Mutating an antibody Fv against an MmcQ/YjbR family DNA-binding protein from Actinomycetes

Target: MTPEEVRDHALGKPGAHPDEPWEGDHVAKVVEKIFVFGLGGDSVGVKCGANRAEADEWLHQYPDDATVMAYTGRNGWNTLRIGGAIPDGEILEAIDTSYDLIVSKLPKSKRPS

Starting Fv, each chain numbered sequentially: VH: QVQLVQSGAEVKKPGSSVKVSCKASGGTKSFPAASWVRQAPGQGLEWMGWIFTFEDNTNYAQKFQGRVIITADESSNTAYMELNSLKSEDTAVYYCAKDYGSRFYFSPSDNVDYKNIWGQGTMVTVSS VL: DIVLTQTPLSLPVSLGDQASISCRSSQSLPNKKVYSELHWYLQKPGQSPKLLIYKVSNRASGVPDRFSGSGSGTDFTLKISRVEAEDLGVYFCSQDVNGDKKTFGAGTKLELK

In silico complex, binder last:
Amino acid sequence: MTPEEVRDHALGKPGAHPDEPWEGDHVAKVVEKIFVFGLGGDSVGVKCGANRAEADEWLHQYPDDATVMAYTGRNGWNTLRIGGAIPDGEILEAIDTSYDLIVSKLPKSKRPS
Amino acid sequence: QVQLVQSGAEVKKPGSSVKVSCKASGGTKSFPAASWVRQAPGQGLEWMGWIFTFEDNTNYAQKFQGRVIITADESSNTAYMELNSLKSEDTAVYYCAKDYGSRFYFSPSDNVDYKNIWGQGTMVTVSS
Amino acid sequence: DIVLTQTPLSLPVSLGDQASISCRSSQSLPNKKVYSELHWYLQKPGQSPKLLIYKVSNRASGVPDRFSGSGSGTDFTLKISRVEAEDLGVYFCSQDVNGDKKTFGAGTKLELK
């Protein structure tokens, strides 16, 4: 699976749109909240759990292709390598989980339908 | 190109507070993270804390927990460090530093994407 | 906290000498739960520190190729193949654990004999 196919998956989520809020940081957002970092790159930053402990299961299962994402790792964000040991379907599921976690914290009236 | 400009030197009495500013200029977009580092006269570098403006993440060195408040105003590209309950041991040059570019483990552009820039430093003198 | 131990603390040289500075960490960098970046800074007299080497071996923009960084695990080295007058000052290694906490070595003063 190419970085472009992964980007297209993220941007296909309801209400998703691209942004570059910081120089060189390409992200996918839903209602102004980031749910994917590193859009179009060889890896993605995604929220893999509500907290670090939940997200750490990725590091145990994929020690060479998953790591704690810088600065945000305490909030359950990981960096996941595309095209490594992580099956493509699990990369896409991780993006979906990140999206769902972010949307779940939005007011119900603002959630995409 | 991007420059970090800090507020001017300050002389403070013990028990007071200081708030140092650090403004980024010369770029089109704010960088998300700022660190504050101090250096007492003749001493090494001591990290105080950082702010990452995504989700207002802050982290402070244990030594400064409860006395330091680091904030940022993205609309003005300015970070702030406030240190309370000042002591003579707090006399130092206070630096802000910002990282530019991707910090992702597997970034395809890591050599081009990573830069680090420091402000000029702000001397804070705490004396009776 | 990760402790960085630099040796030597003072390094007298003649111009044109080869110089080598060691940085040893109290924990292996990186590890599977923690992405840790090891950087080198140069602080010239009366100036702010400036990034020299990032992520162990990458030269920052404008840094001459006489500077090289290497290492893994707990042992890291900065080398200068031919010391020039502009290289004099204090060298610091640093690490940050996924942007969590940063630490610095005590510094190595590169000075003329």
């Amino acid at each position: 699976m190419t970085p472009e196919e992964v980007r297209d998956h993220a941007l296909g989520k309801p209400g998703a749109h691209p942004d570059e809020p910081w120089e060189g940081d390409h992200v996918a957002k839903v209602v102004e909240k980031i749910f994917v970092f590193g859009l179009g790159g060889d890896s993605v930053g995604v929220k893999c759990g509500a907290n670090r402990a939940e997200a750490d299961e990725w590091l145990h299962q994929y020690p060479d292709d998953a790591t704690v994402m810088a600065y945000t790792g305490r909030n359950g964000w990981n960096t996941l390598r595309i095209g490594g040991a992580i099956p493509d379907g699990e990369i896409l599921e991780a993006i979906d989980t990140s999206y769902d976690l972010i949307v779940s914290k939005l007011p119900k009236s603002k959630r995409p339908s | 190109q991007v420059q970090l400009v800090q507020s001017g030197a300050e002389v403070k009495k013990p028990g007071s507070s200081v708030k140092v500013s650090c403004k980024a200029s010369g770029g089109t977009k704010s960088f998300p993270a700022a660190s504050w580092v101090r250096q007492a006269p003749g001493q090494g570098l001591e990290w105080m804390g950082w702010i990452f403006t995504f989700e207002d993440n802050t982290n402070y060195a244990q030594k400064f927990q409860g006395r330091v408040i680091i904030t940022a105003d993205e609309s003005s590209n300015t970070a702030y460090m406030e240190l309370n309950s000042l002591k003579s041991e707090d006399t130092a040059v206070y630096y802000c530093a910002k990282d530019y570019g991707s910090r992702f483990y597997f970034s395809p552009s890591d050599n081009v994407d990573y830069k680090n820039i420091w402000g000029q430093g702000t001397m804070v003198t705490v004396s009776s | 906290d990760i402790v960085l131990t630099q040796t030597p603390l003072s390094l007298p040289v003649s111009l044109g000498d080869q110089a080598s500075i060691s940085c040893r960490s109290s924990q292996s960098l990186p590890n599977k739960k923690v992405y840790s970046e090891l950087h080198w800074y140069l602080q010239k007299p009366g100036q702010s520190p400036k990034l020299l080497i990032y992520k162990v071996s990458n030269r920052a923009s404008g840094v001459p190729d006489r500077f090289s960084g290497s290492g893994s695990g707990t042992d890291f080295t900065l080398k200068i193949s031919r010391v020039e007058a502009e290289d004099l000052g204090v060298y610091f290694c640093s690490q940050d654990v996924n942007g969590d906490k940063k630490t610095f070595g005590a510094g190595t003063k590169l000075e003329l004999k």

Every structure and effect on binding below was computed, not measured.

1. The first mutant combined heavy-chain R103L/Y105N/F106L with light-chain N98M. In CDR-H3, Arg103 had packed on target Tyr71, and Phe106 on target Asp65 and Arg81. It scored level with the starting Fv, which remained the template, as only improvements were kept. Leu106 moved to target Ser43 and Thr79, and Met98 formed a backbone hydrogen bond with Tyr71, perhaps offsetting the lost packing.

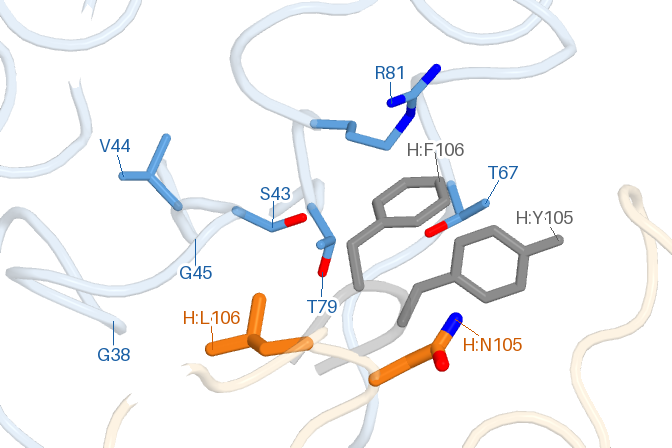
Heavy-chain F106L/Y105N near target Ser43, Thr79 and Arg81, with old side chains gray, new ones orange and target residues blue. The close-ups each come from a single predicted structure, whose polar contacts are dashed; the text counts only contacts that most of the models share.

2. Heavy-chain P32N/F104M/S107L came with light-chain D100N. Pro32, in CDR-H1, had rested on target Trp22, and Phe104 on target Met69. Predicted binding was about the same. Asn32 and Met104 kept those partners, while Leu107 reached target Asp65, Ala66, Thr67 and Arg81. The extra packing brought no evident net benefit.

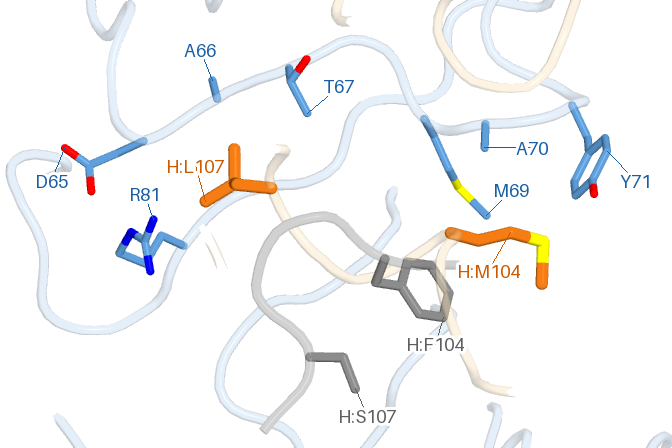
Heavy-chain F104M/S107L beside target Thr67, Met69, Tyr71 and Arg81.

3. Heavy-chain R103I/F106S/P108S, joined by light-chain K33E, again replaced the residues lying against target Tyr71, Asp65 and Arg81. This mutant scored above the template and took its place. Ile103 packed on target Asp25 and hydrogen-bonded to it through its backbone, while heavy-chain Glu55 and Asn57 gained bonds to target Thr72. Ser106, Ser108 and Glu33 had no lasting contacts, so the mutations probably helped collectively, by reseating CDR-H3.

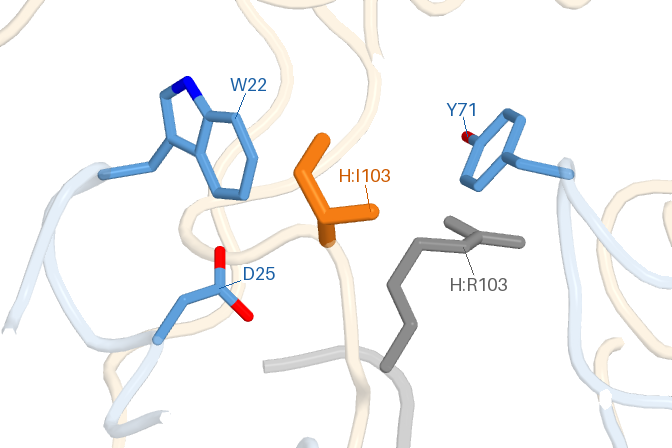
Heavy-chain R103I near target Trp22, Asp25 and Tyr71, with the old binder overlaid on the new pose.

4. Next came heavy-chain E55V/Y100G/S107R with light-chain N98Q. Glu55, in CDR-H2, had hydrogen-bonded to target Thr72, Asn75 and Trp77, Tyr100 had packed on Tyr71, and Ser107 had bonded to Asp42. The mutant was predicted to bind far more weakly. Val55 touched only Thr72, probably being too short for Trp77, and Gly100 offered Tyr71 a backbone bond in place of a ring.

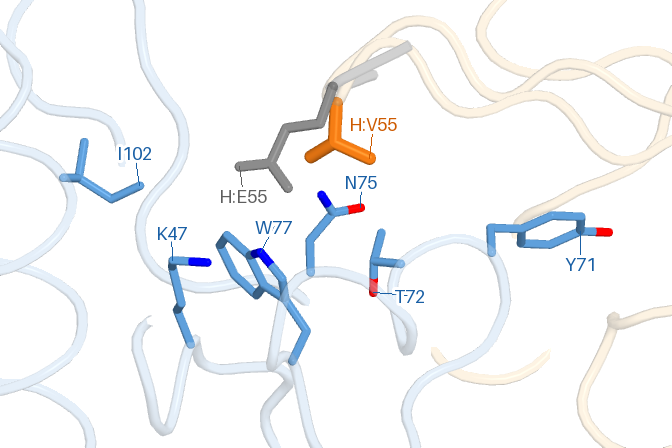
Heavy-chain E55V facing target Thr72, Asn75 and Trp77.

5. In heavy-chain P32G/F54L/N57T/S102G, Phe54 had lain among target Trp22, Ile34, Phe37, Thr72 and Trp77, and Asn57 had bonded to Thr72 and Asn75. The score hardly moved. In a shifted pose, Leu54 packed on target Pro21, Trp22 and Ile34, suggesting that this greasy patch did not require a ring. New backbone bonds, including one from Gly102 to target Asp25, may have compensated for Thr57's faint contacts.

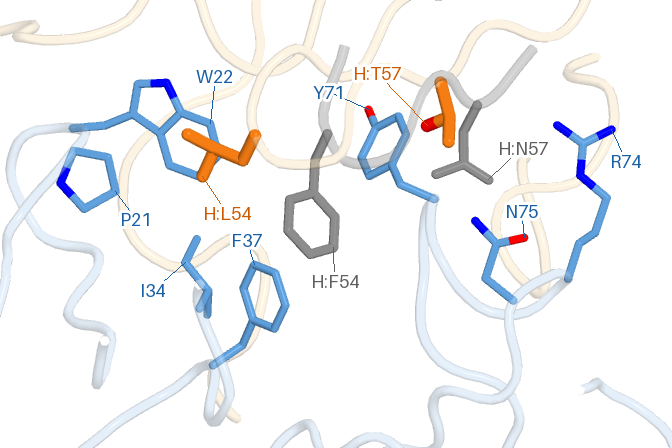
Heavy-chain F54L/N57T with target Pro21, Trp22, Ile34 and Asn75.

6. F54L returned in heavy-chain K29R/F54L/S102Q, with light-chain G99D. Lys29 had bonded to the backbone of target Glu20 and lain along Trp22 and Glu23. This combination scored below the template. Arg29 only grazed target Asp19, and Leu54 held just Phe37 and Thr72. Since mutant 5 tolerated leucine, the accompanying mutations probably mattered.

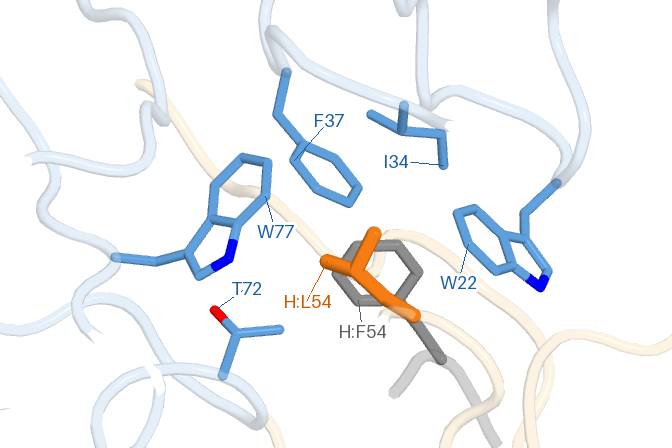
Heavy-chain F54L among target Trp22, Ile34, Phe37, Thr72 and Trp77.

7. Heavy-chain P32M/N57H/T58Q/S102L altered residues touching target Trp22, Thr72, Arg74 and Gly24, respectively. Weaker binding was predicted. Gln58 kept the bond to Arg74, as backbone bonds can survive a side-chain swap. His57 held Asn75 but lost Tyr71 and Thr72, and the pose moved, possibly to accommodate the larger side chains.

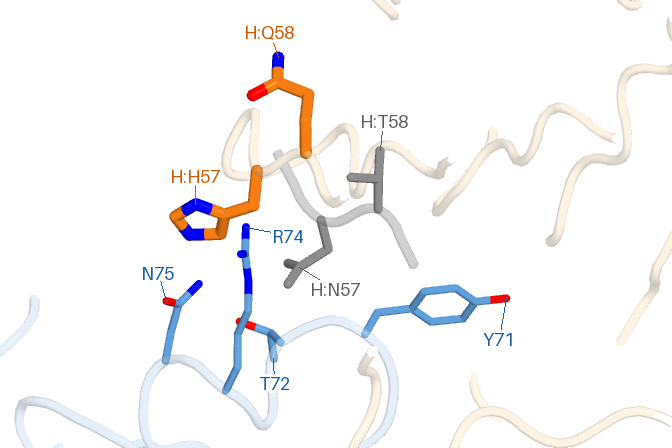
Heavy-chain N57H/T58Q alongside target Tyr71, Thr72, Arg74 and Asn75.

8. Heavy-chain P32G/F52L/F54L/E55Y included Phe52, the CDR-H2 ring that had touched both target Trp22 and Tyr71. It fell below the template. The Fv shifted, leaving Leu52 barely in contact and Leu54 on target Pro21 alone, although Tyr55 still bonded to Trp77. Removing both rings likely stripped too much hydrophobic packing.

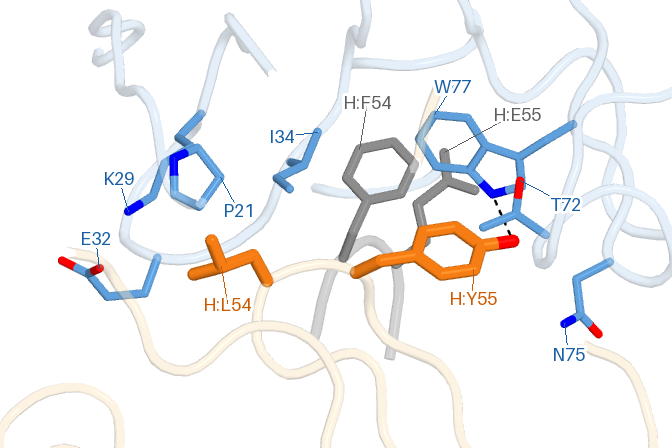
Heavy-chain E55Y/F54L near target Pro21, Thr72 and Trp77, with the old binder superimposed on the new pose.

9. With heavy-chain S30Y/P32S/F54I/S102P, three mutations fell on residues contacting target Trp22, Ser30 doing so by a hydrogen bond. The mutant was predicted to bind more weakly. Tyr30 moved to target Pro21, Ile54 kept only Ile34 and Phe37, and Pro102 lost Gly24. Heavy-chain Lys29 also let go, so a broad retreat from the Trp22 loop may explain the result.

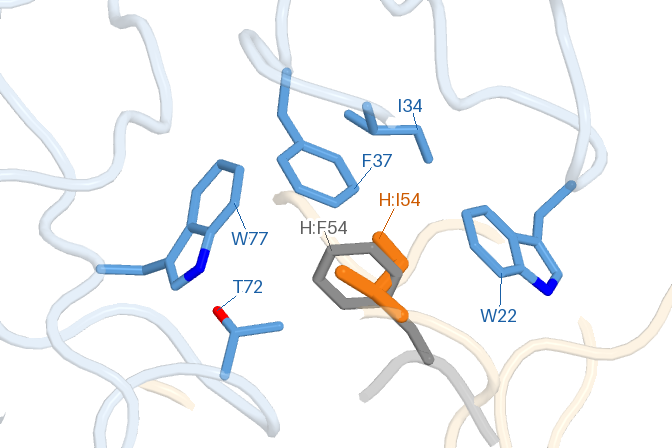
Heavy-chain F54I with target Trp22, Ile34 and Phe37.

10. Heavy-chain F52L/Y100N exchanged two rings that had packed on target Tyr71, while light-chain N31D/K102I changed residues without steady contacts. The score came in below the template's. Leu52 reached Tyr71 and Thr72 but not Trp22, and Asn100 disengaged. Thinner cover over these target aromatics was the likely cost.

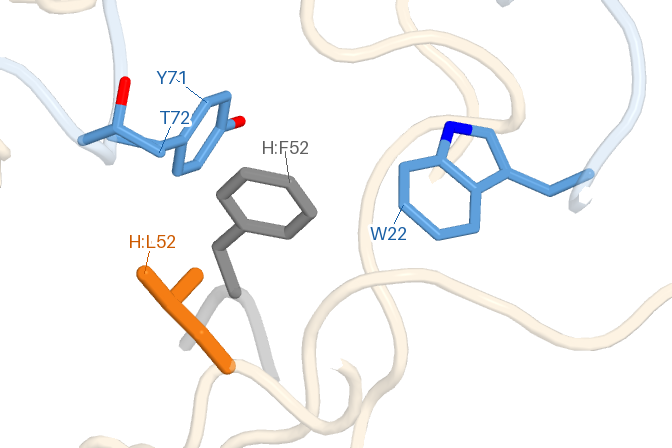
Heavy-chain F52L near target Trp22, Tyr71 and Thr72.

11. Heavy-chain F52L/E55T/F104L was paired with light-chain G99N. In this template, Phe104 lay against target Phe37, Gly38, Ser43, Val44, Gly45, Met69 and Thr79, its backbone bonded to Asp25. Predicted binding was much weaker. The pose changed and Leu104 retained only Phe37 and Met69, suggesting an underfilled pocket, though Thr55 also lost Asn75 and Trp77.

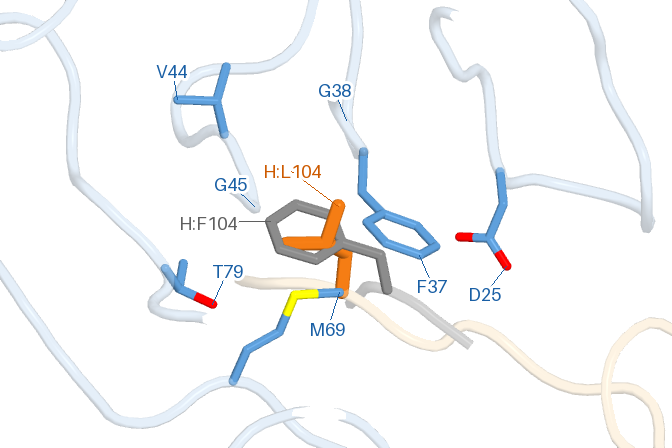
Heavy-chain F104L by target Asp25, Phe37, Met69 and Thr79.

12. Heavy-chain K29H/F52V/I103N, with light-chain G99I, replaced residues that had held target Glu20, Trp22 and Asp25. It scored far below the template. In the shifted complex, His29 made only glancing contacts, and Val52, Asn103 and Ile99 all gathered on target Tyr71. That packing apparently could not replace the grip on Trp22 and Asp25.

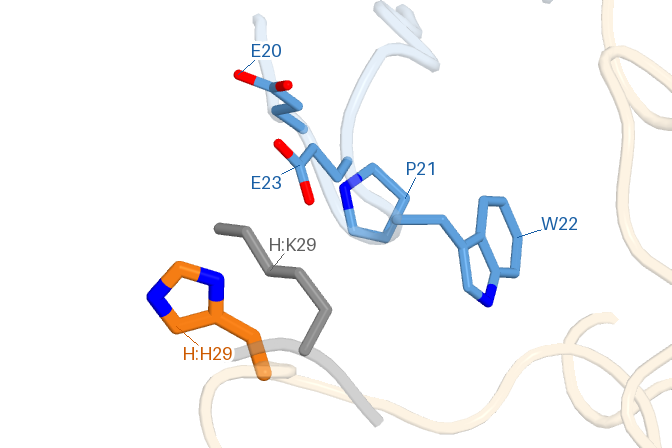
Heavy-chain K29H beside target Glu20, Pro21, Trp22 and Glu23.

13. Heavy-chain F52I/Y100L/F104Y/S107V changed both rings on target Tyr71, the ring against Phe37 and the serine bonded to Asp42. Much weaker binding was predicted. The pose moved, Leu100 and Val107 lost contact, and Tyr104 merely brushed target Trp22 and Asp25. Its hydroxyl may have suited the largely nonpolar pocket poorly, but the other losses confounded this.

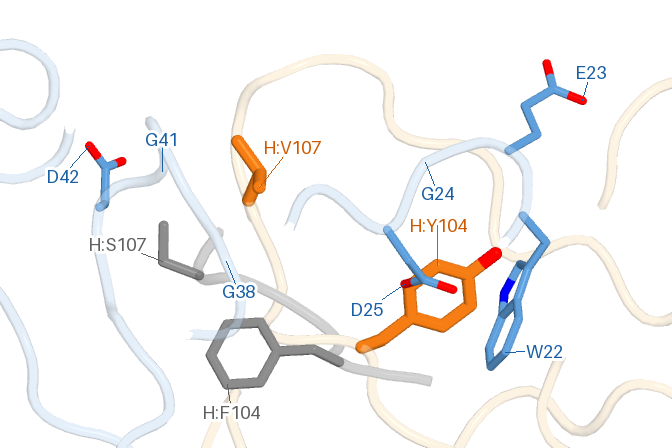
Heavy-chain F104Y/S107V near target Trp22, Asp25 and Asp42.

14. In heavy-chain E55D/N57F/S102T/I103R, the old residues had bonded to target Thr72, Asn75, Trp77 and Asp25 and touched Gly24. The mutant landed far below the template. Asp55 gained salt bridges to target Lys47 and Lys105 in an altered pose, but Phe57 could not form asparagine's hydrogen bonds and Arg103 lost the backbone bond to Asp25. Exposed charge pairs were probably poor compensation.

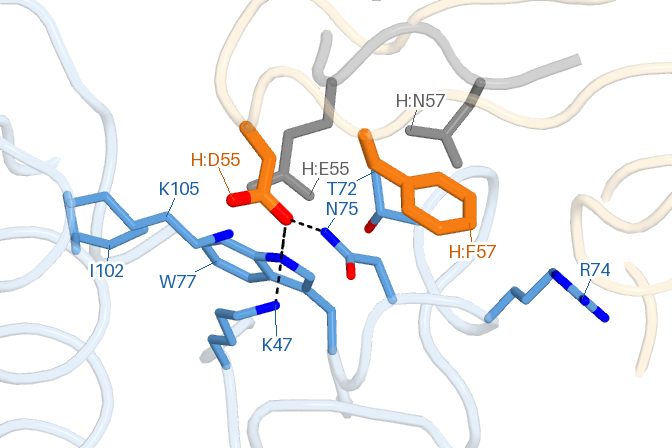
Heavy-chain E55D/N57F with target Lys47, Asn75, Trp77 and Lys105.

15. Heavy-chain K29L/T58S/S102Q/S107N involved residues contacting target Glu20, Arg74, Gly24 and Asp42, respectively. Predicted binding was essentially unchanged. Leu29 disengaged and Asn107 only skimmed Asp42, while Ser58 kept its backbone bond and Gln102 added one to the Gly24 backbone. Lys29 and Ser107 therefore seemed replaceable, and were unlikely to explain the earlier losses alone.

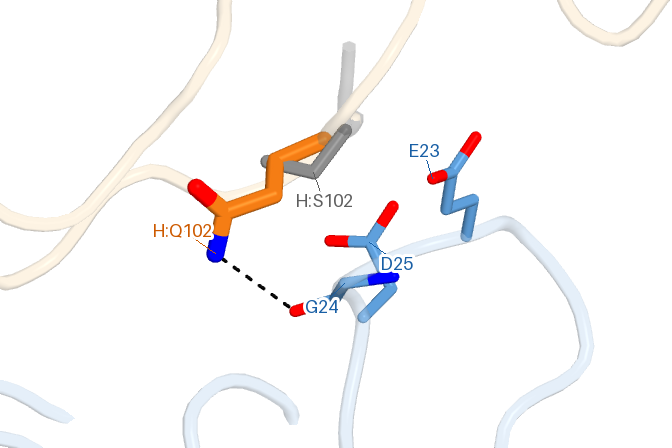
Heavy-chain S102Q against target Glu23, Gly24 and Asp25.

16. Heavy-chain K29G/F52Y/I103Y/F104H included both residues whose backbones had bonded to target Asp25. It was predicted to bind far more weakly. The Fv shifted, Tyr103 turned to target Trp22 and Tyr71, and the smaller, more polar His104 barely reached Thr79. Losing the Asp25 bonds and pocket packing together was the likely cause.

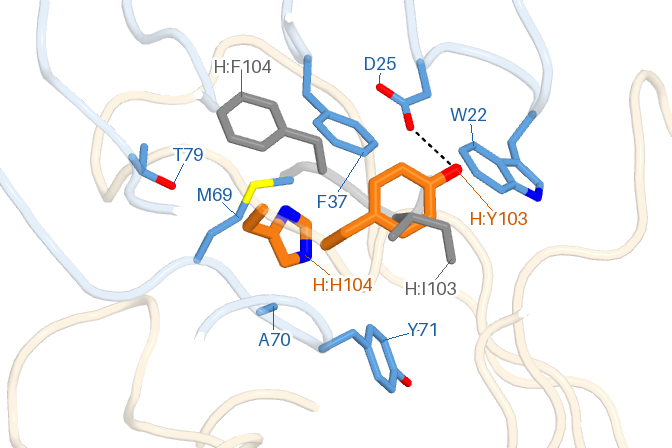
Heavy-chain F104H/I103Y near target Trp22, Asp25, Tyr71 and Thr79.

17. Heavy-chain F31T/A33I/F54I/E55M changed two CDR-H1 residues without steady contacts, plus Phe54 and Glu55, which had both touched target Thr72 and Trp77. This mutant was predicted to bind more tightly and became the template. In a shifted pose, Ile33 reached target Tyr71, Ile54 packed on Pro21, Trp22 and Ile34, and Met55 covered Phe37 and Trp77. Long, nonpolar methionine plausibly suited those rings, though no mutation was isolated, and F54I had also appeared in lower-scoring mutant 9.

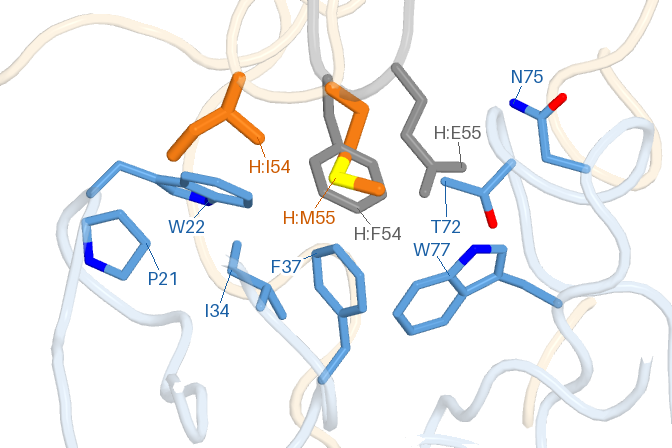
Heavy-chain F54I/E55M among target Pro21, Trp22, Ile34, Phe37 and Trp77.

The best design combined heavy-chain F31T/A33I/F54I/E55M/R103I/F106S/P108S with light-chain K33E. It scored far above the starting Fv, with a confidently predicted interface.

Final Fv: VH: QVQLVQSGAEVKKPGSSVKVSCKASGGTKSTPIASWVRQAPGQGLEWMGWIFTIMDNTNYAQKFQGRVIITADESSNTAYMELNSLKSEDTAVYYCAKDYGSIFYSSSSDNVDYKNIWGQGTMVTVSS VL: DIVLTQTPLSLPVSLGDQASISCRSSQSLPNKEVYSELHWYLQKPGQSPKLLIYKVSNRASGVPDRFSGSGSGTDFTLKISRVEAEDLGVYFCSQDVNGDKKTFGAGTKLELK

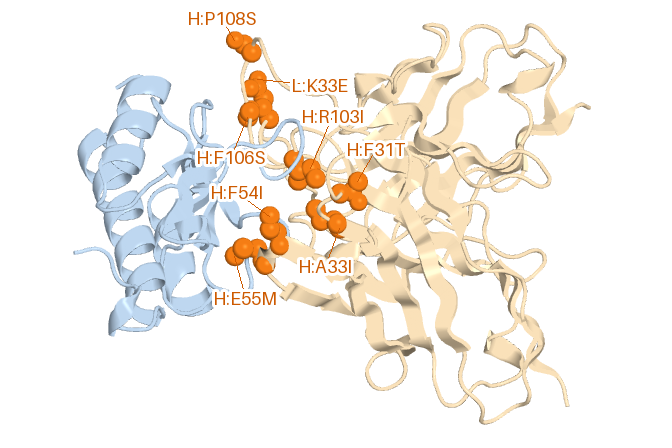
The final complex, with the target pale blue, the binder pale orange and the mutated side chains as orange spheres.

The predictions favored hydrophobic cover over target Trp22, Phe37, Tyr71 and Trp77, mostly from the heavy chain. That meant phenylalanine at heavy-chain 52 and 104, Trp50 and Ile33 against Tyr71, a sizeable nonpolar residue at 54, and methionine at 55. Around this core, they favored heavy-chain backbone bonds from Ile103 and Phe104 to target Asp25 and from position 58 to Arg74, with Asn57 bonded to Asn75. Heavy-chain 29, 102 and 107 looked more forgiving.

Mutations always came in groups, so the cautions are inferences. The predictions argued against replacing heavy-chain Phe52 or Tyr100, shortening residue 55, disturbing Ile103 or Phe104 once seated against target Asp25, and trading core contacts for peripheral salt bridges.